# Designing a minibinder for an mRNA interferase

The target is an mRNA interferase from *Candidatus* Nomurabacteria.

Target sequence: MLQKDIYWANLNPTKGKEQKGKRPVVIISGNTMNRNLGVFIICPISSKIKNYAGCVKLEKNKTNNLTENSEIITFQIRTIAKERMIKKIGEITEEQLKEIFYSLNEVLYY

Starting binder sequence: MSLAEFFKSEEDLREFDAALQLFTDALQRNRRRRRRGGSSRENRAGRRAARRAWRFIQPFMRES

Structure prediction before any mutation:
């Protein structure tokens, strides 16, 4: 499980049963953390395009293997336990990773 | 410090999660402000908290 990987993951529902919490996530934690610890830092991916400021758009393609055009929801950055990762879907590009970091840093200066 | 040394206990993991939560809260406050406008005083406090949390969590994203 490497930085930039997209996984199906079982997220904790805020108010519901756990069996319905599956959604795509992208791993943004560095590979030293990914190899050595039991947690990842991730951003969720949603196919509901809301054009939120700072979210990164993903067009479906063979690299990310998404079924619908989507957004990386940067403001929902969180940790997730390794055991919640189900299956690798695909990957984002280095350019898209840089967009995520740019978005996160932008908040710090406004 | 090495990441393996940092996460030797559940307390270290809780500290990391708390810092990430502070950062996430600041992101959401900033998004609400962009939509509705907000006071400059609230924005300044939120930015300071987010900066502190980011400095703590950022090395875990660039460690390679």
């Amino acid at each position: 499980m490497l930085q930039k990987d997209i996984y199906w993951a079982n997220l904790n529902p805020t108010k519901g049963k756990e069996q319905k919490g599956k959604r795509p996530v992208v791993i943004i934690s560095g590979n030293t953390m990914n190899r050595n610890l039991g947690v990842f830092i991730i951003c969720p991916i949603s196919s509901k395009i809301k054009n939120y400021a700072g979210c990164v758009k993903l067009e479906k393609n063979k690299t990310n293997n998404l079924t619908e055009n989507s957004e990386i929801i940067t403001f929902q950055i969180r940790t997730i336990a390794k055991e919640r990762m189900i299956k690798k879907i695909g990957e984002i590009t280095e350019e898209q990773l840089k967009e995520i970091f740019y978005s996160l840093n932008e908040v710090l200066y406004y | 410090m090495s990441l393996a040394e940092f996460f030797k206990s559940e307390e270290d993991l809780r500290e990391f999660d708390a810092a990430l939560q502070l950062f996430t809260d600041a992101l959401q406050r900033n998004r609400r402000r962009r939509r509705r406008g907000g006071s400059s005083r609230e924005n300044r406090a939120g930015r300071r908290a987010a900066r502190r949390a980011w400095r703590f969590i950022q090395p875990f994203m660039r460690e390679s």

All structures and binding effects described here come from computation, not from laboratory measurement.

## Variant 1

Arg31→Phe in the binder's first helix and Phe60→Tyr in its second together improve predicted binding. The starting design has no reliable placement on the target, but this variant does. Phe31 rests against target Tyr52 and Phe75, while Tyr60 lies on target Met33 and forms a backbone-to-backbone hydrogen bond with target Gly30. An aromatic ring plausibly suits the Tyr52/Phe75 patch better than a charged arginine, although neither change is tested alone. This variant becomes the parent for further changes.

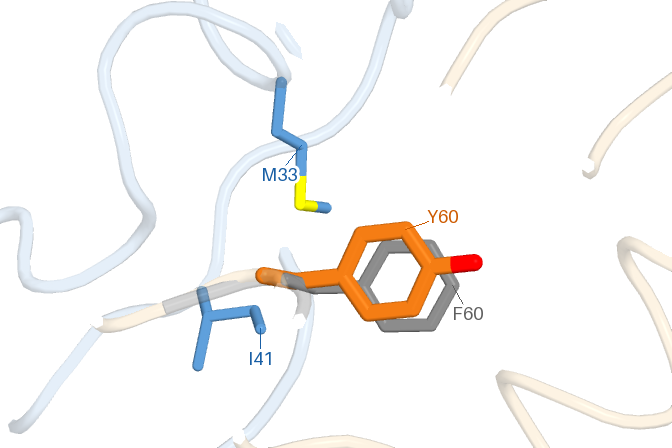
Phe60→Tyr near target Met33 and Ile41, with the old side chain gray, the new one orange and target residues blue. The close-ups each come from a single predicted structure, whose polar contacts are dashed; the discussion ignores those that don't recur across predictions.

## Variant 2

With Leu20→Phe and Phe31→Tyr, both in the first helix, predicted binding is essentially unchanged. Phe20 covers target Ile41, Ile77, Arg78 and Thr79, as leucine does, and Tyr31 keeps the same aromatic neighbors. Elsewhere, binder Phe7 gains contact with target Met33 and Asn36, while binder Arg51 loses a hydrogen bond to the backbone of target Leu108. The parent is retained.

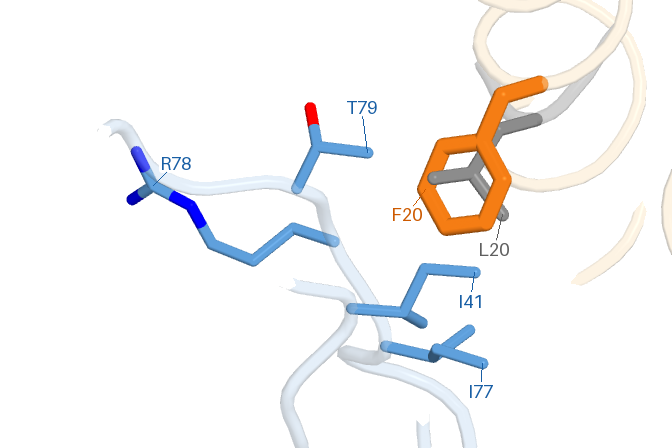
Leu20→Phe beside target Ile41, Ile77, Arg78 and Thr79.

## Variant 3

Combining Leu20→Ser, Gln28→Glu, Arg35→Val and Trp54→Ile is predicted to be very harmful, and the changes are discarded. The binder no longer settles into a dependable position. Serine is too small and polar to replace Leu20's hydrophobic contacts. Isoleucine cannot reproduce Trp54, which lies across target Leu104 and Leu108 and hydrogen-bonds to target Asn105. These losses are the likeliest causes, since binder Gln28 and Arg35 only graze the target.

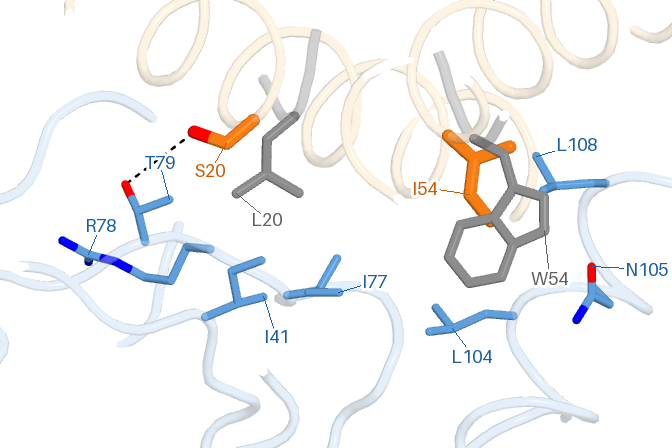
Leu20→Ser and Trp54→Ile with target Ile41, Ile77, Arg78, Thr79, Leu104, Asn105 and Leu108.

## Variant 4

Predicted affinity decreases with Phe16→Trp and Met61→Val, so the parent stays. In the parent, Phe16 meets target Met33 and Ile41, and Met61 reaches from the second helix to target Ile28, Ile41 and Phe101. The variant's placement is uncertain. Tryptophan may crowd its site, or the short, branched valine may leave a hydrophobic gap.

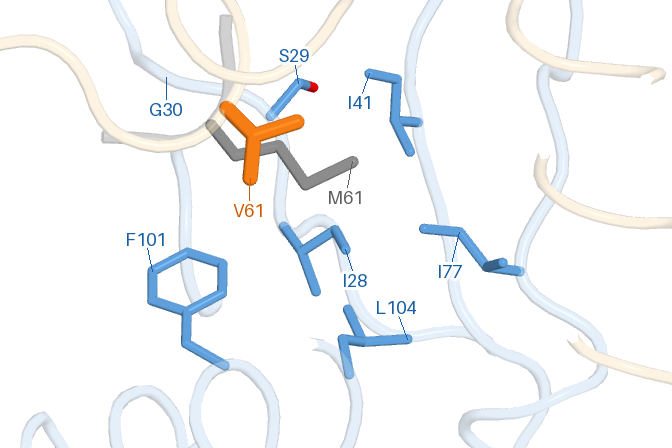
Met61→Val among target Ile28, Ile41, Ile77, Phe101 and Leu104.

## Variant 5

The pair Asn30→Val and Trp54→Gln is predicted to destabilize the complex severely and is dropped. No convincing binding arrangement emerges. The parent's Asn30 only brushes target Val107 and Tyr110, so the more obvious loss is the tryptophan ring. Glutamine can donate a hydrogen bond but offers little nonpolar surface to target Leu104 and Leu108.

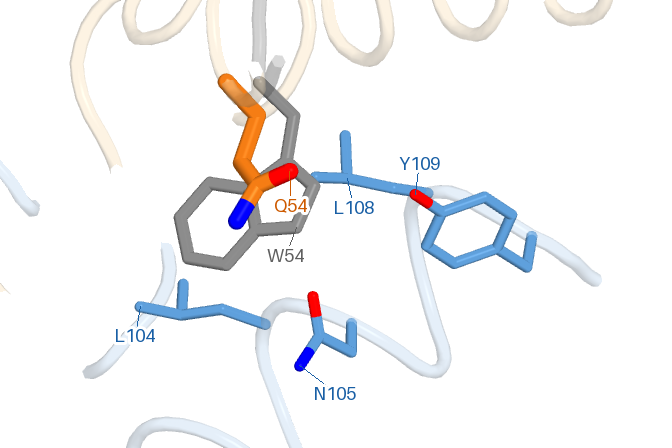
Trp54→Gln beside target Leu104, Asn105, Leu108 and Tyr109.

## Variant 6

Ala4→Asp, in the binder's N-terminal loop, is predicted to be harmless but brings no clear gain. Neither side chain makes lasting contact with the target, which probably explains why the added charge is tolerated. Binder Ala50 picks up contact with target Leu108, but the parent stands.

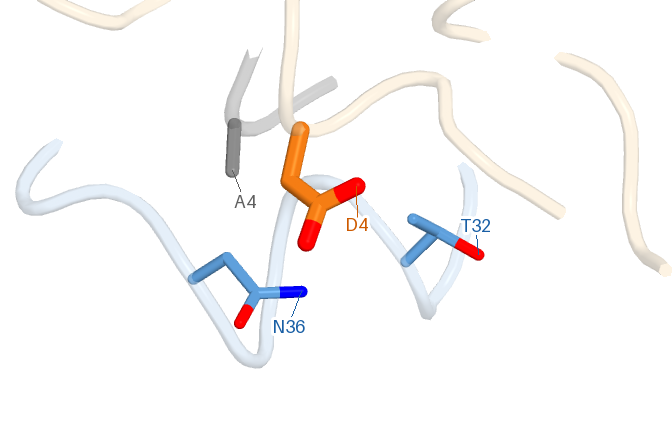
Ala4→Asp near target Thr32 and Asn36.

## Variant 7

The modelled interaction gets weaker with Arg47→Tyr and Tyr60→His, both in the second helix, and neither is kept. The binder's position becomes unclear. Arg47 only skims target Val107 and Tyr110 in the parent, whereas Tyr60 lies against target Met33. The smaller, more polar histidine may be a poorer partner for methionine, although a bulky ring at position 47 could also interfere.

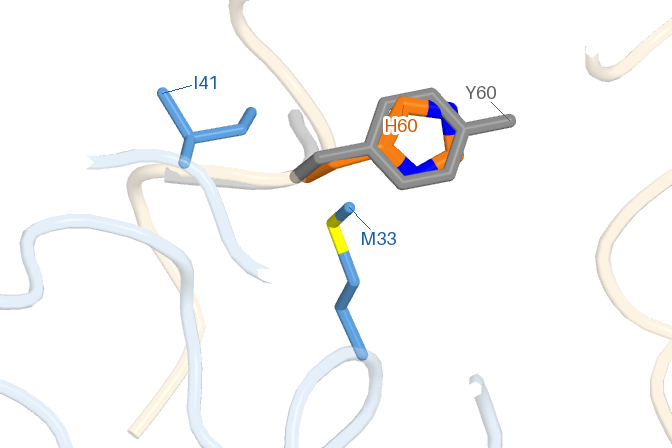
Tyr60→His near target Met33 and Ile41.

## Variant 8

Arg35→Glu with Tyr60→Met leaves predicted binding about the same, and the parent is unaltered. Position 35 stays at the fringe of target Tyr52 despite the charge reversal. Met60 preserves both the contact with target Met33 and the backbone bond to target Gly30, suggesting that a nonpolar side chain can serve here without a ring.

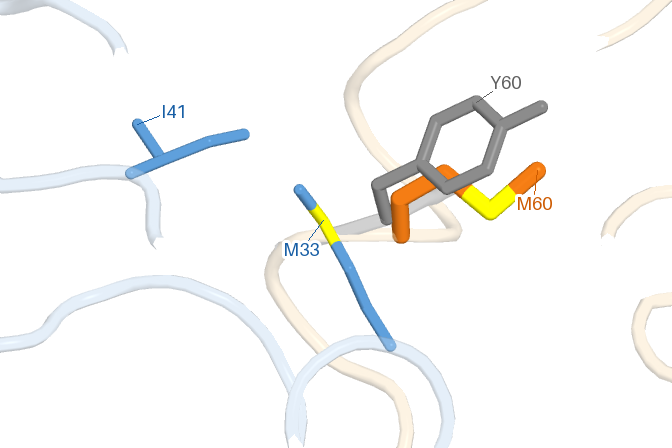
Tyr60→Met near target Met33 and Ile41.

## Variant 9

Trp54→Gln alone reduces predicted binding and is not adopted. Without the ring that spans target Leu104 and Leu108 and bonds to Asn105, the binder cannot be placed reliably. This isolates the value of Trp54. The larger drop in variant 5 suggests that Asn30→Val adds a penalty there.

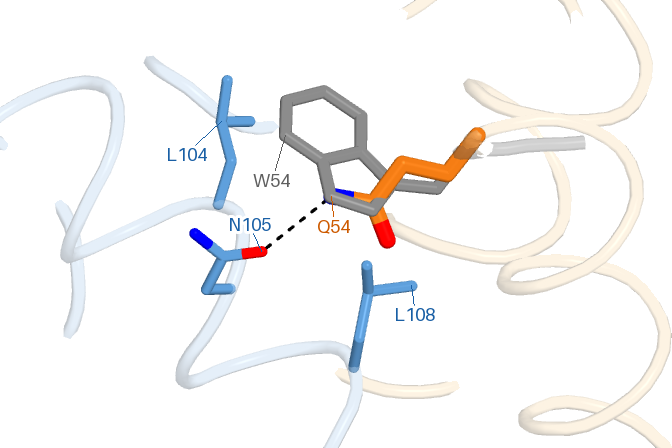
Trp54→Gln against target Leu104, Asn105 and Leu108.

## Variant 10

Asp17→Glu, Tyr60→Phe, Met61→Leu and Glu63→Ala are together predicted to be harmless, without displacing the parent. Glu17 maintains the hydrogen bond to target Thr79, and Phe60 and Leu61 keep their predecessors' hydrophobic partners. Ala63 loses contact with target Thr32 but retains the backbone bond to target Asn31. Conservative replacements and bonds made through the main chain probably account for this tolerance.

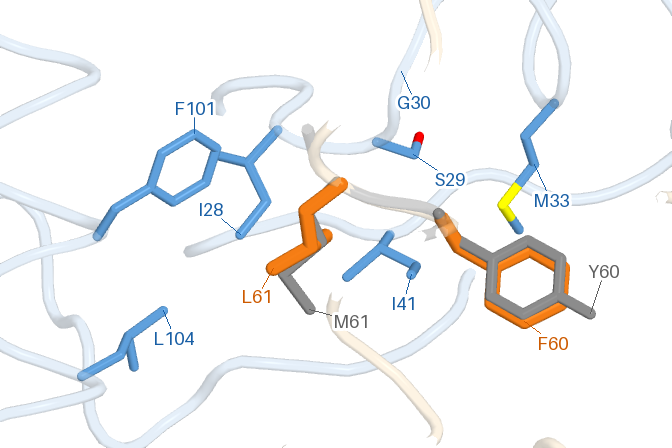
Met61→Leu and Tyr60→Phe with target Ile28, Gly30, Met33, Ile41 and Phe101.

## Variant 11

Leu20→His and Ala50→Trp are jointly predicted to be harmful and are set aside. The model gives no trustworthy placement. Histidine brings polarity to a site bordered by target Ile41 and Ile77, while tryptophan adds considerable bulk where alanine just reaches target Leu108. Either could be responsible.

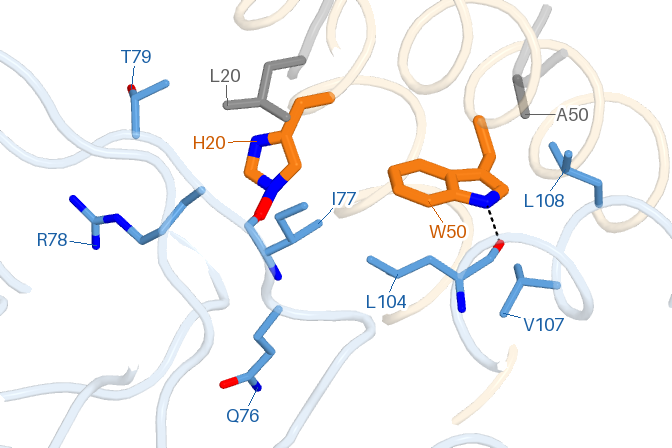
Leu20→His and Ala50→Trp near target Ile77, Arg78, Thr79, Leu104, Val107 and Leu108.

## Variant 12

With Leu3→Ile and Arg34→Tyr, predicted affinity decreases, and the parent remains. In the parent, the loop residue Leu3 sits against target Thr32 and Met33, and Arg34 lightly contacts target Ala53 and Tyr110. The variant has no well-defined position, and these modest contacts do not readily explain why.

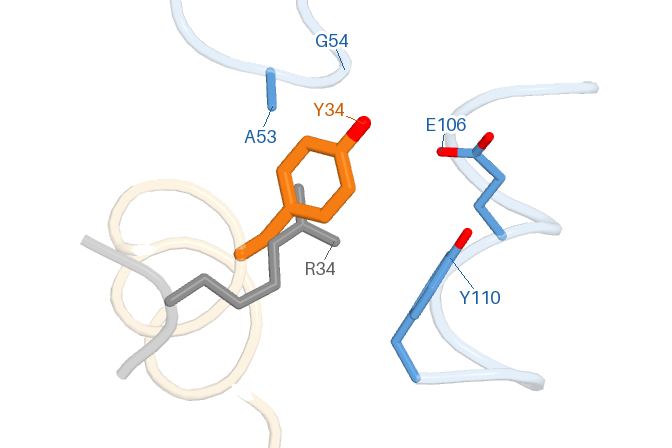
Arg34→Tyr near target Ala53, Glu106 and Tyr110, with the variant laid onto the parent's pose.

## Variant 13

Leu20→Phe combined with Met61→Phe is predicted to stabilize the complex. Phe20 keeps leucine's partners. Phe61 retains contact with target Ile28, Ile41 and Phe101 and the backbone bond to target Gln3, and now also reaches target Ile77. Fuller occupation of this hydrophobic site is a plausible cause, especially as Phe20 brought no gain in variant 2, but Phe61 is not tested alone. Both changes pass into the new parent.

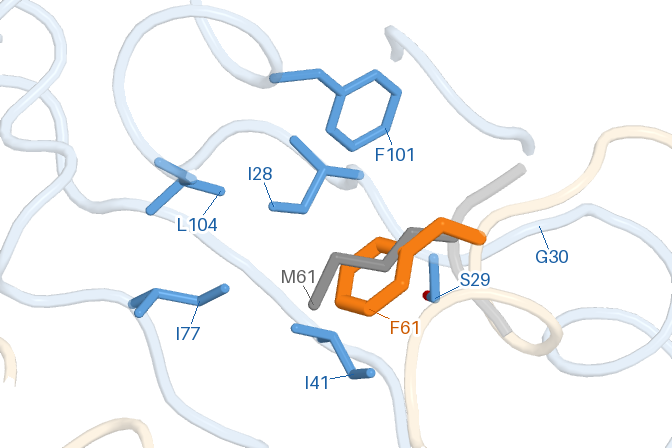
Met61→Phe among target Ile28, Ile41, Ile77, Phe101 and Leu104.

## Variant 14

Predicted binding is sharply reduced by Phe7→Met and Tyr60→Asp, and neither is carried forward. The binder loses its defined placement. Methionine replaces a ring that leans on target Leu37. Aspartate puts a charge beside the backbone bond to target Gly30, at a position where tyrosine, phenylalanine and methionine are all accommodated. That charge may be costly, though the two effects cannot be separated.

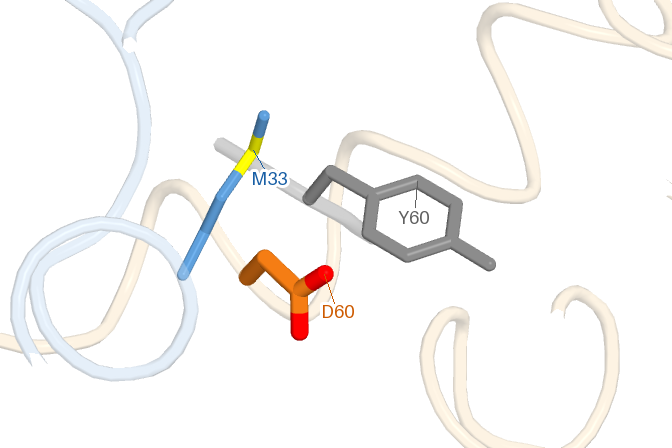
Tyr60→Asp near target Met33, with the variant laid onto the parent's pose.

## Variant 15

The modelled interaction gets stronger with Ala4→Asp, Phe31→Val, Ala50→Gly and Glu63→Asp. In the C-terminal loop, Asp63 nestles against target Asn31 and hydrogen-bonds to its backbone, where the parent's glutamate makes only glancing contact. Val31 and Gly50 loosen their hold on target Phe75 and Leu108, respectively, Val31 leaves target Tyr52, and Asp4 has no stable partner.

Elsewhere, binder Phe16 gains contact with target Thr79, and binder Asn30 bonds to the backbone of target Leu108 as binder Arg51 lets go of it. Smaller side chains may let the helices reseat, and a ring at position 31 appears dispensable. No single change can be credited, and all are kept in the new parent.

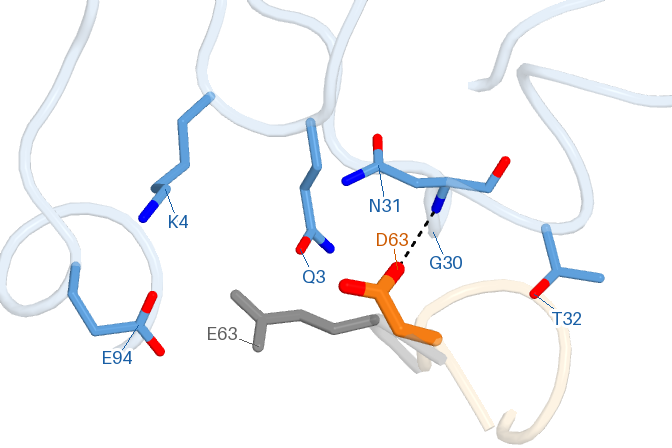
Glu63→Asp near target Gln3, Gly30, Asn31 and Thr32.

## Variant 16

Phe20→Tyr, Leu27→Val, Tyr60→Phe and Arg62→Lys cause a large decrease in predicted affinity, leaving the parent in place. Tyr20 hydrogen-bonds to the backbone of target Thr79 but gives up Ile41 and Ile77. Val27 keeps target Leu108 and meets Phe75, but loses Leu104 and Val107. Phe60 preserves its contacts and Lys62 remains peripheral, so lost hydrophobic contact along the first helix is the likely cause.

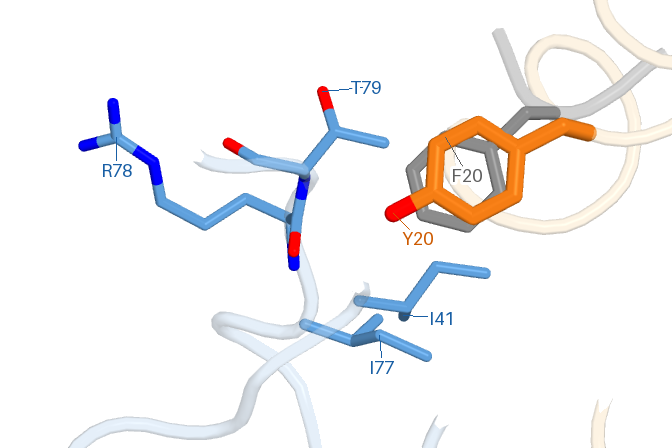
Phe20→Tyr beside target Ile41, Ile77, Arg78 and Thr79.

## Variant 17

Arg51→Gln, in the second helix, is predicted to be helpful. The parent's arginine contacts only target Tyr109. Glutamine keeps that contact, lies against target Leu108 and hydrogen-bonds to its backbone, so the shorter, neutral amide seems to fit the end of this target helix better. Elsewhere, binder Arg34 gains a salt bridge to target Glu106 and contact with Ala53, and binder Leu3 meets target Thr32, although binder Asp63 eases away from target Asn31. This variant becomes the parent.

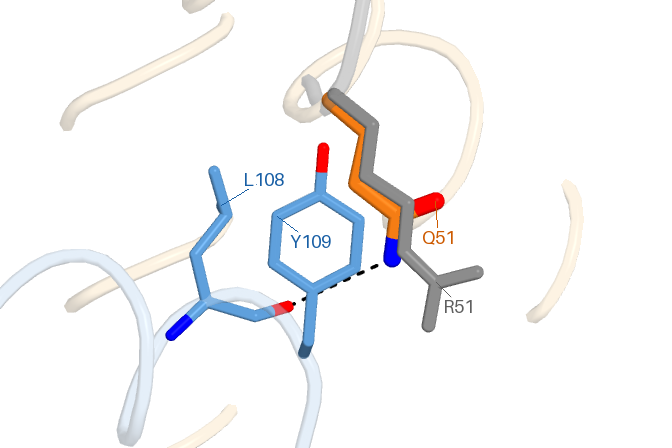
Arg51→Gln beside target Leu108 and Tyr109.

## Variant 18

Phe20→Tyr, Gln28→Tyr, Gln51→Asp and Tyr60→Phe are predicted to destabilize the complex substantially and are not retained. Tyr20 bonds to the backbone of target Arg78 but again loses Ile77. Tyr28 forfeits glutamine's hydrogen bond to the backbone of target Phe75. Asp51 bonds to target Tyr109 but leaves Leu108, plausibly because a carboxylate cannot donate a hydrogen bond to a backbone carbonyl. Phe60 keeps its contacts, but binder Arg34 loses its salt bridge. The new contacts apparently fail to offset these losses.

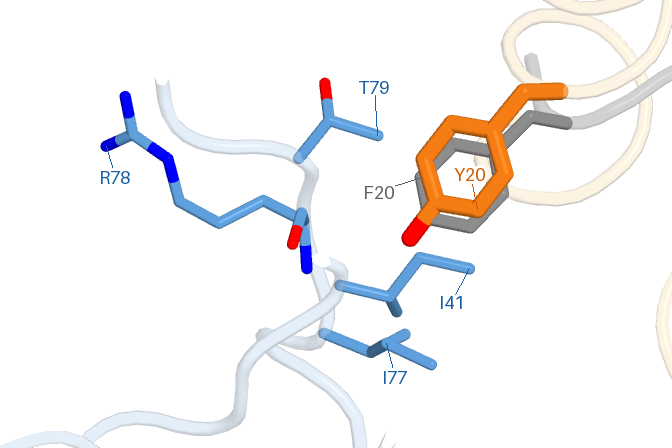
Phe20→Tyr with target Ile41, Ile77, Arg78 and Thr79.

## The resulting design

Variant 17 is the best design, with a confidently modelled interface and far better predicted binding than the start. It carries Ala4→Asp, Leu20→Phe, Arg31→Val, Ala50→Gly, Arg51→Gln, Phe60→Tyr, Met61→Phe and Glu63→Asp.

Final binder sequence: MSLDEFFKSEEDLREFDAAFQLFTDALQRNVRRRRRGGSSRENRAGRRAGQRAWRFIQPYFRDS

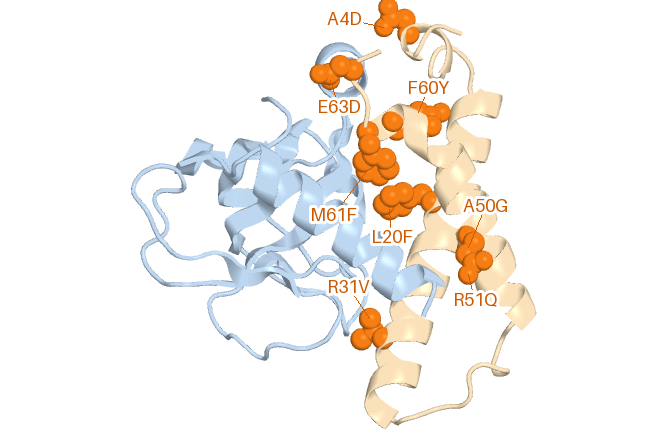
The final complex, with the target pale blue, the binder pale orange and side chains that differ from the start shown as orange spheres.

## What the predictions favor

The predictions favor broad hydrophobic coverage of two regions of the target. Around target Ile28, Ile41, Ile77 and Phe101, the best design uses phenylalanines at binder positions 16, 20, 23 and 61. Along target Leu104, Val107 and Leu108, it uses Leu27 and Trp54, with the tryptophan also bonding to target Asn105. Binder position 60 accepts tyrosine, phenylalanine or methionine against target Met33.

Around this core, the models favor polar side chains that reach the target's backbone: binder Gln51 to Leu108, Asn30 to Val107 and Leu108, Gln28 to Phe75, and Asp63 to Asn31. Binder Arg34 adds a salt bridge to target Glu106. Binder positions 4, 31 and 35 appear more permissive.

The clearest change to avoid is replacing Trp54 with a smaller polar residue. Evidence from combined changes also argues against serine, histidine or tyrosine at binder position 20, valine at 27 or 61, histidine or aspartate at 60, and aspartate at 51. On this target, a new hydrogen bond is not expected to make up for lost hydrophobic contact.